The surface this binder covers is a greasy ridge with a charged loop beside it. The target is riboflavin kinase from Flavonifractor, possibly one domain of the full protein; enzymes of this family convert riboflavin to FMN. On the target, Leu26, Leu107, Pro108 and Leu110 form the nonpolar part of the site. The loop from Gln102 to Asn106 brings in Phe104 and the acidic Asp105, while Ala21, Gly22, Pro67, Gly68 and Gly69 offer small, shallow surfaces. Arg25, His64 and Ser73 add polar character.

Target sequence: MDKANGDAPFIPLYGTAVPGAGLGRLAGLPAVGLRLHRGQAAPEPGVYAAEILLGGRRLCGLAHIAPGGGAPSIELLFFHGGEAPCGEAVELRLRQRLRRCQPFDNLPLLSAQLRLDCLSAQSFWGISPGSPRLSMESAGRRAVVGMQAIPLSEKEFGVLYLLYTHPDVPITKEQIYEAVWRAPSNHCLHAVENTVFQIRRRLRPHAGGHDFIRTVAGLGYQFNPG

The binder is a 94-residue minibinder. In its starting form, Glu3, Glu4 and Leu7 on helix 1 rest on the target's Pro108, with Leu7 also reaching Leu26 and Leu107. Gln22 on helix 2 hydrogen-bonds to Ser73, and Gln26 pairs backbone to backbone with Phe104. In the loop after helix 2, Leu27 covers Phe104 and Asn106, and Arg28 forms a salt bridge with Asp105. On helix 3, Asn31 meets Asp105 and Phe35 meets Leu107.

Starting binder: MSEEELLAAEVAANPPVRGIIQLAKQLRPENWEKFLRQVAEGLERLYGNNPEARRRVREELKSFNDVESREEAEILELLREHAEEVFRERRRRR

Co-folded model of the target and the binder:
Amino acid sequence: MDKANGDAPFIPLYGTAVPGAGLGRLAGLPAVGLRLHRGQAAPEPGVYAAEILLGGRRLCGLAHIAPGGGAPSIELLFFHGGEAPCGEAVELRLRQRLRRCQPFDNLPLLSAQLRLDCLSAQSFWGISPGSPRLSMESAGRRAVVGMQAIPLSEKEFGVLYLLYTHPDVPITKEQIYEAVWRAPSNHCLHAVENTVFQIRRRLRPHAGGHDFIRTVAGLGYQFNPG
Amino acid sequence: MSEEELLAAEVAANPPVRGIIQLAKQLRPENWEKFLRQVAEGLERLYGNNPEARRRVREELKSFNDVESREEAEILELLREHAEEVFRERRRRR
């Protein structure tokens, strides 16, 4: 367990996904806006490394928080690539402020700074810049790598999704089997191994040599975000 | 076309009016007019040749009233002014 990331303070905020303002396009990342639910203290403006909990998924990203007339203007940028479904409930966990807000003379300067912010956030998360990114689409049981949507079988989706939503720890083959097959494993772990093999095979043509699943010898598997 | 104009065209391509307002707020106020003129020019390039799309964009700008401050209202009025100017100029040329 990486104590630097797991022990960092966070500021939990709750809201609803809304259309973004366009910062994602300037940064070259998928993005969604966030409308905070009433009754919460407004967070201090800034750009933050942030965890985003959305649809049962935990995503690592960046939160841009600017002051508004009544409520803050919040846009969430995702390093894993993600669905940006408006209307979904979101939990936002601010992990570290990377900088304060500042005015800019023009869009190119804003875009350049957002790209630097993304590098800082990726460094906080231990993500290699320029690696392919993976997100998951529940509605179609697909993995999205870059611009490619890759259909997965029910078990393939279940295994990858379990790893994807719990990236901080290895998950044993027994735990994977029981969670995805919804039955005791009874030491029948070959099904998990075969499913992981098929996931790797399906993702390989799109991953540029990167393997989104790390084998942890003697234990099981862990999501490898790239 | 300059990088600034290309980025403004990207802003114009698919944002709600609220998005344009929020991006302008990231800029120094003395640069709002230049930014909003460039966005308006982007709107004209994308929609000026399509009368139905142009009508929708003009109605969206006219009917938008979800502003939360004097600052946002000022930005919206500048955007409206420049959009009307560029759409009026295009009609005269046609």

All structures and effects described here come from computation, with interface scores standing in for any experiment.

The first variant carries L7M + A13M + E68Y + S69A. In this binder, the set is predicted to reduce binding, so the start remains the current lead. On helix 1, Met7 keeps Leu107 and Pro108 but loses Leu26, while residue 13 has no steady target contact before or after. In a loop, Tyr68 still rests on the target's Gly69, and Ala69 gives up the slight touch that Ser69 had there. These small contact changes don't say which edit is responsible.

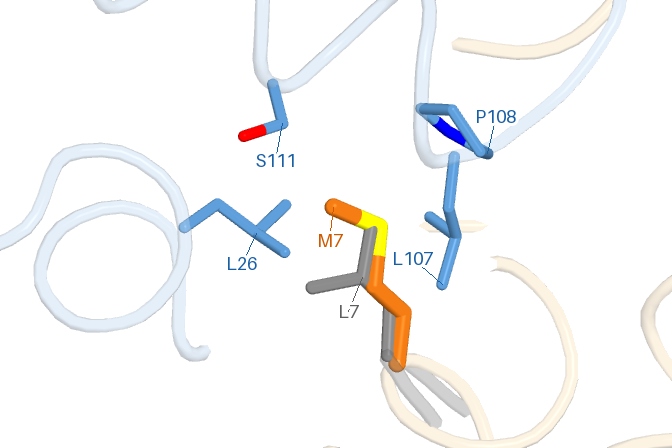
L7M in close-up, with the old side chain gray, the new one orange, and the target's Leu26, Leu107, Pro108 and Ser111 blue. Dashes in these pictures mark polar contacts in a single prediction; the discussion ignores those that don't recur across predictions.

The next variant makes L7M alone. Under this edit, predicted affinity for the target goes up, and the variant becomes the current lead. Leu7 sits against Leu26, Leu107 and Pro108 of the target; Met7 holds only the last two. Counting contacts would not predict a gain. One possible reason is that methionine's flexible, still nonpolar side chain suits this greasy patch. The result also suggests that the previous set's loss lies somewhere in its other three edits.

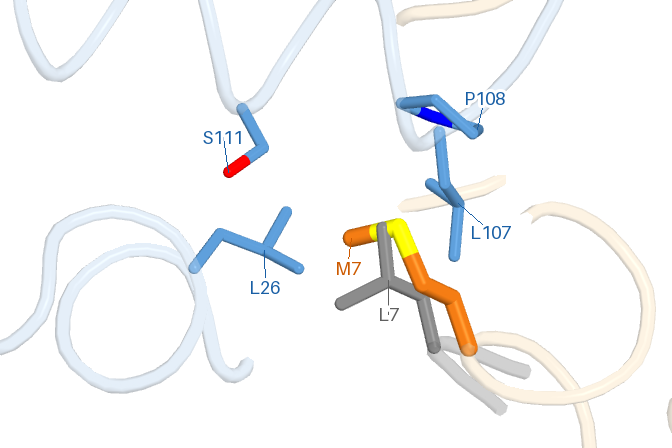
L7M as a single edit, with the target's Leu26, Leu107, Pro108 and Ser111.

Now four edits go onto the lead: A13E + Q26N + N31Y + L43Y. This form of the binder is modelled to grip the target more tightly, and it takes over as the current lead. Ala13 has no steady partner, whereas Glu13 forms a salt bridge with the target's Arg201. Asn26 keeps both the backbone pairing with Phe104 and the contact with Leu110. On helix 3, Tyr31 gives up Asn31's side-chain hydrogen bond to the backbone of Asp105 but still lies against that residue. Residue 43 has no steady contact either way. The new salt bridge is a likely contributor, though the four edits are not separated.

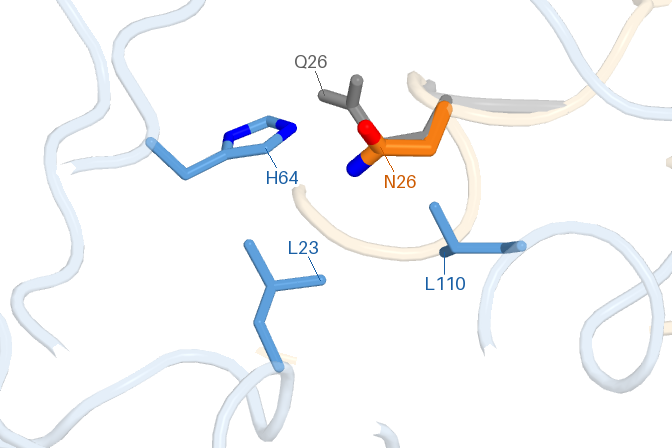
Q26N, with the old binder laid onto the new pose and the target's Leu23, His64 and Leu110 drawn.

E13I returns to helix 1 and swaps the new glutamate for isoleucine. If the binder is given this edit, it will likely bind the target worse, so the current lead stays. Glu13's salt bridge with Arg201 disappears, and Ile13 finds no steady contact to replace it. The probable reason is simple: isoleucine has no charge to offer an arginine.

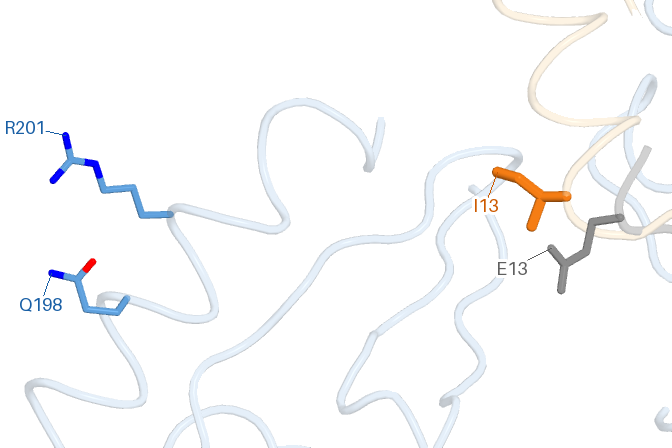
E13I, with the target's Gln198 and Arg201.

E10D shortens an acidic side chain one helical turn earlier. Where it is made, this binder's predicted affinity is preserved at about the same level, and the lead doesn't change. Glu10 forms a salt bridge with the target's Arg204; Asp10 loses it and only grazes Arg25 and Arg201. Aspartate keeps the negative charge among these arginines, which may be why the lost bridge costs so little.

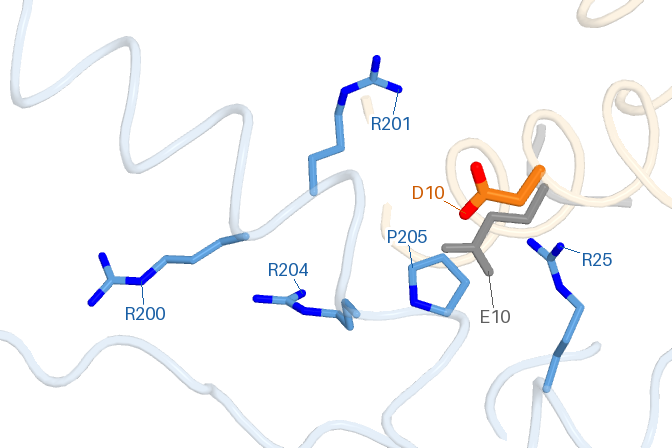
E10D, with the target's Arg25, Arg200, Arg201, Arg204 and Pro205.

The next variant pairs E10Q with L27I. Carrying both, the binder is expected to attach to the target with about equal firmness, and the current lead is kept. Gln10 has no salt bridge to Arg204, but the backbone at this position now hydrogen-bonds to Arg25. In the loop after helix 2, Leu27 covers Phe104 and Asn106, while Ile27 covers Asp105 and Asn106. Each new residue keeps the broad character of the old one, polar at 10 and greasy at 27, which may explain the small net effect.

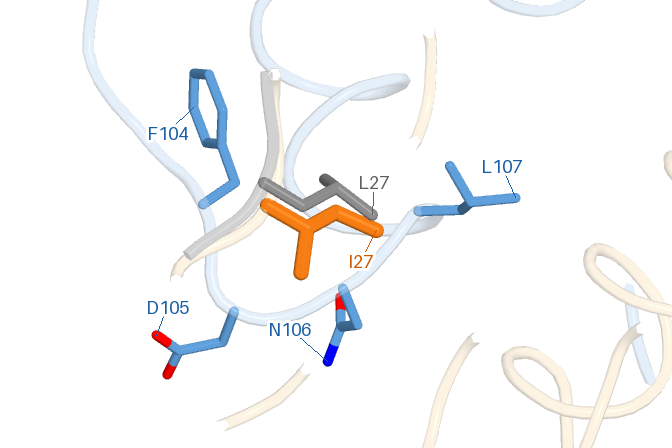
L27I, with the target's Phe104, Asp105, Asn106 and Leu107.

E10V puts a nonpolar side chain at the same helix 1 position. In this binder, it is predicted to reduce binding by a large margin, and the lead stands. Val10 loses the salt bridge with Arg204 and has only faint contact with Leu26 and Leu107. The pose shifts too: Glu4 lets go of Asn106 and Pro108, and Met7 lets go of Pro108. Leu6 moves onto Leu107 and Pro108, and Glu13 onto Arg25, without making up the loss. Valine can neither pair with charge nor hydrogen-bond through its side chain, a likely handicap beside so many arginines.

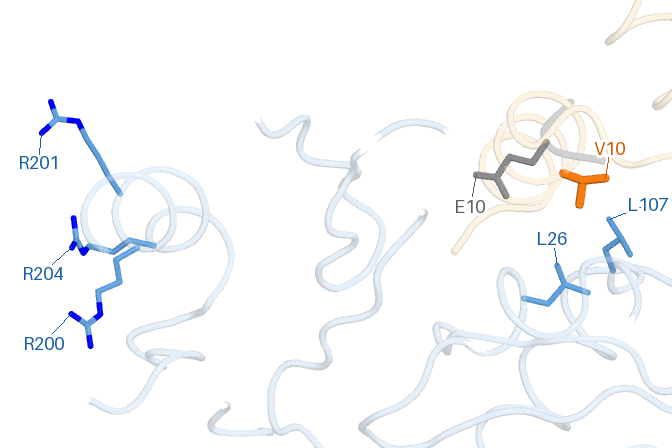
E10V, with the target's Leu26, Leu107, Arg200, Arg201 and Arg204.

Next come E3W + P15F + R28W + E68N, spread over helix 1 and three loop positions. Under these edits, predicted affinity for the target goes down steeply, and the current lead holds. Trp3 stays on Pro108 and adds Met147, while Phe15 trades Ala21 for Gly22 and Arg25. Trp28 keeps its backbone pairing with Phe104 but loses Arg28's salt bridge with Asp105. Asn68 has little left of Glu68's contacts with Gly69 and Gly70. The pose also shifts. Losing the positive charge opposite Asp105 is a plausible part of the damage, but the group can't be untangled.

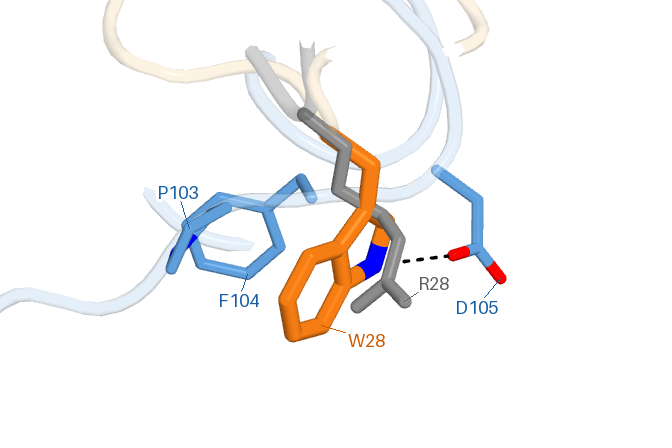
R28W, with the target's Pro103, Phe104 and Asp105.

N26F + Y31T changes one residue on helix 2 and one on helix 3. This form of the binder is modelled to grip the target about as tightly as the lead, which is retained. Phe26 spreads over Ala21, Leu23, His64, Ala66 and Ser73, keeping the backbone pairing with Phe104 but leaving Leu110. Thr31 still meets Asp105. In a shifted pose, the binder's Arg18 gains Val18 and a hydrogen bond to the backbone of Pro19, but comes near the target's Arg35, a like charge. Gains and costs may be cancelling out.

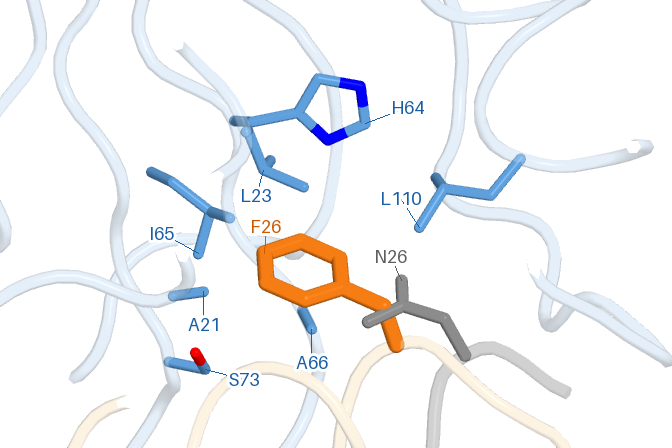
N26F, with the target's Ala21, Leu23, His64, Ile65, Ala66, Ser73 and Leu110.

E4K + L6N + E13A + K25E makes three changes on helix 1 and one on helix 2. If the binder is given this set, it will likely bind the target far worse, and the lead remains. In the lead, Glu4 lies on Asn106 and Pro108, Leu6 on Phe197, and Glu13 bridges to Arg201, while Lys25 only brushes Pro67 and Gly68. The variant's modelled placement is too uncertain for its new contacts to be read. Removing the greasy Leu6 and the charged Glu13 together could well hurt, but no single edit can be blamed.

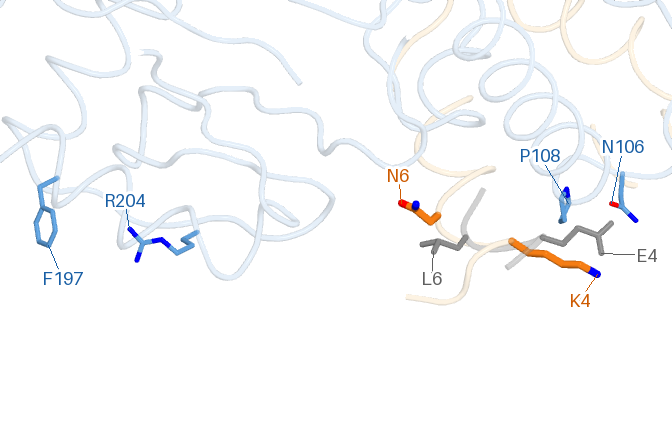
E4K and L6N, with the target's Asn106, Pro108, Phe197 and Arg204.

A9L + K25V + L27Y + Y31F adds bulk or greasiness at four places. Where these edits are made, this binder's computed affinity slips a long way, leaving the current lead in place. Ala9 has no steady target contact, and Lys25 has only a light one. Leu27 covers Phe104 and Asn106, and Tyr31 lies on Asp105. Again the model gives no dependable placement, so the fate of those contacts is unknown. Tyr27 may be too large for leucine's place, but the set doesn't test that separately.

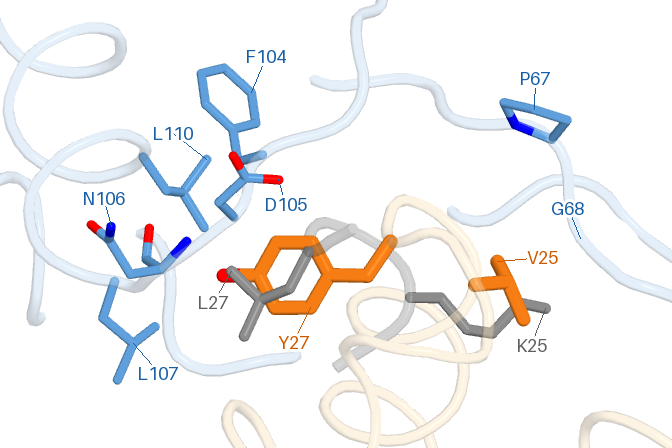
L27Y and K25V, with the target's Pro67, Gly68, Phe104, Asp105, Asn106, Leu107 and Leu110.

L46T lies on helix 3, away from the target. Carrying it, the binder is expected to attach to the target with about equal firmness, and the lead is unchanged. Neither Leu46 nor Thr46 has a steady target contact, which fits the lack of any clear effect.

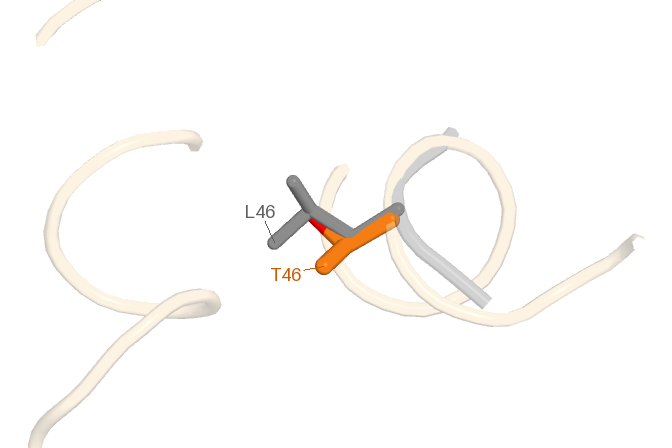
L46T, with the old binder laid onto the new pose and no target residue close enough to be drawn.

L27Q + R28E alters two neighbors in the loop facing Phe104 and Asp105. In this binder, the pair is predicted to reduce binding greatly, so the lead carries on. Leu27 covers Phe104 and Asn106; Arg28 rests on Pro103, pairs through its backbone with Phe104 and bridges to Asp105. No reliable pose emerges for the variant. A glutamate at 28 would set negative charge against the negative Asp105, a probable cause of trouble, although the polar Gln27 may share in it.

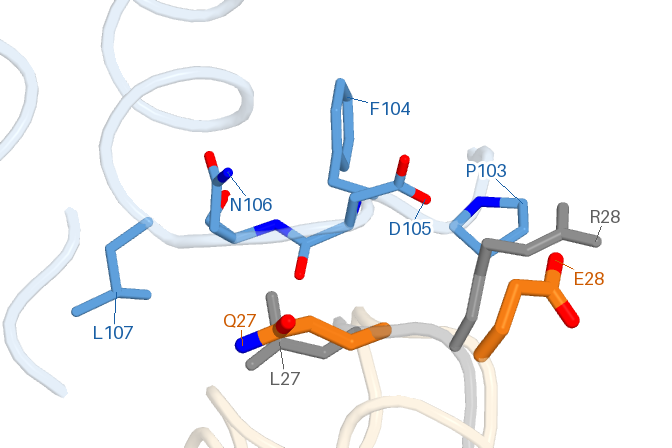
L27Q and R28E, with the variant laid onto the earlier design's pose and the target's Pro103, Phe104, Asp105, Asn106 and Leu107 drawn.

E4L is a lone edit near the start of helix 1. Under it, predicted affinity for the target goes down sharply, and the current lead survives. Glu4 lies against Asn106 and Pro108, but Leu4 comes with no trustworthy pose to compare. Leucine removes a negative charge, yet the contacts alone don't explain so large a drop.

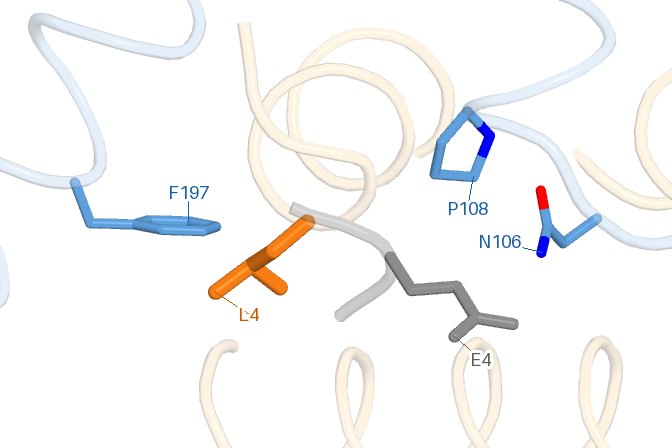
E4L, with the variant laid onto the earlier design's pose and the target's Asn106, Pro108 and Phe197 drawn.

A9I + P15L changes helix 1 and the loop just after it. This form of the binder is modelled to grip the target more tightly, and it becomes the current lead. Residue 9 has no steady target contact before or after. Pro15 rests on Ala21, whereas Leu15 rests on Gly22, and in the shifted pose the binder's Leu23 reaches Gly22 as well. This extra nonpolar cover may help, though Ile9's share is unknown.

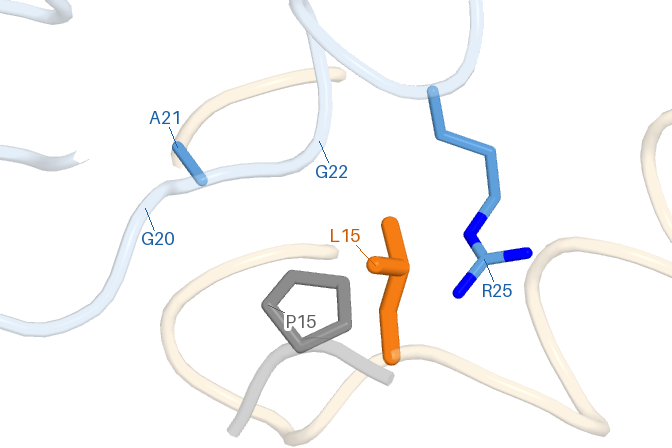
P15L, with the target's Gly20, Ala21, Gly22 and Arg25.

E68R reverses a charge in the loop near the target's glycines. If the binder is given this edit, it will likely bind the target about as well as before, and the lead is not replaced. Glu68 only skims Gly69, and Arg68 only skims Gly69 and Gly70. With contact this light, the charge probably matters little.

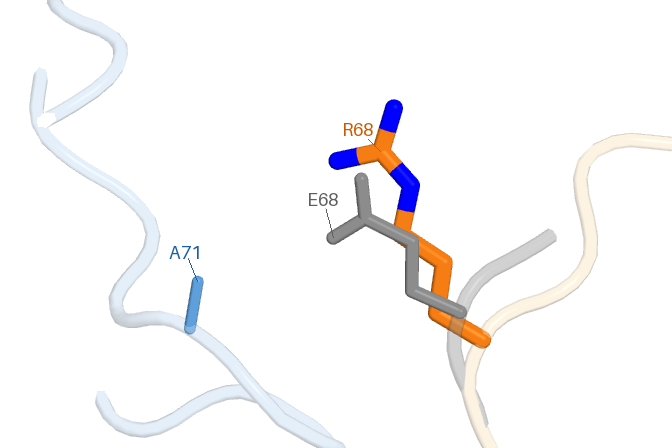
E68R, with the target's Ala71.

The best design overall is therefore the A9I + P15L variant, which also carries L7M, A13E, Q26N, N31Y and L43Y. It is predicted to bind far better than the start.

Final binder: MSEEELMAIEVAENLPVRGIIQLAKNLRPEYWEKFLRQVAEGYERLYGNNPEARRRVREELKSFNDVESREEAEILELLREHAEEVFRERRRRR

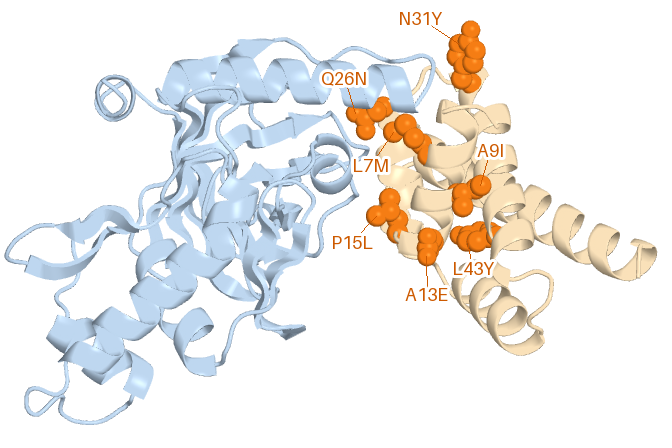
The whole final complex, with the target pale blue, the binder pale orange, and the side chains that differ from the start shown as orange spheres.

What does this target want from a binder? The predictions favor a flexible, greasy side chain at position 7, against Leu107 and Pro108, with methionine ahead of leucine. Position 4 should stay glutamate, since leucine alone is heavily penalized. Near the target's arginines, position 10 tolerates glutamate, aspartate and, alongside L27I, glutamine, but not valine. Glutamate also beats isoleucine at 13, even though its bridge to Arg201 is not among the final model's contacts.

In the loop, the safest choices are a medium-sized aliphatic residue at 27, over Asn106 and its neighbors, and arginine at 28, opposite Asp105. Replacements at 28 appear only in losing groups, so that advice is firm in chemistry but less so in proof. Position 26 can vary while its backbone keeps hold of Phe104, and position 31 meets Asp105 as asparagine, tyrosine or threonine. Leucine at 15 looks promising over Gly22, but it is tested only together with Ile9. Above all, avoid giving up charge near the arginines or placing negative charge against Asp105, and expect little from edits that scarcely touch the target.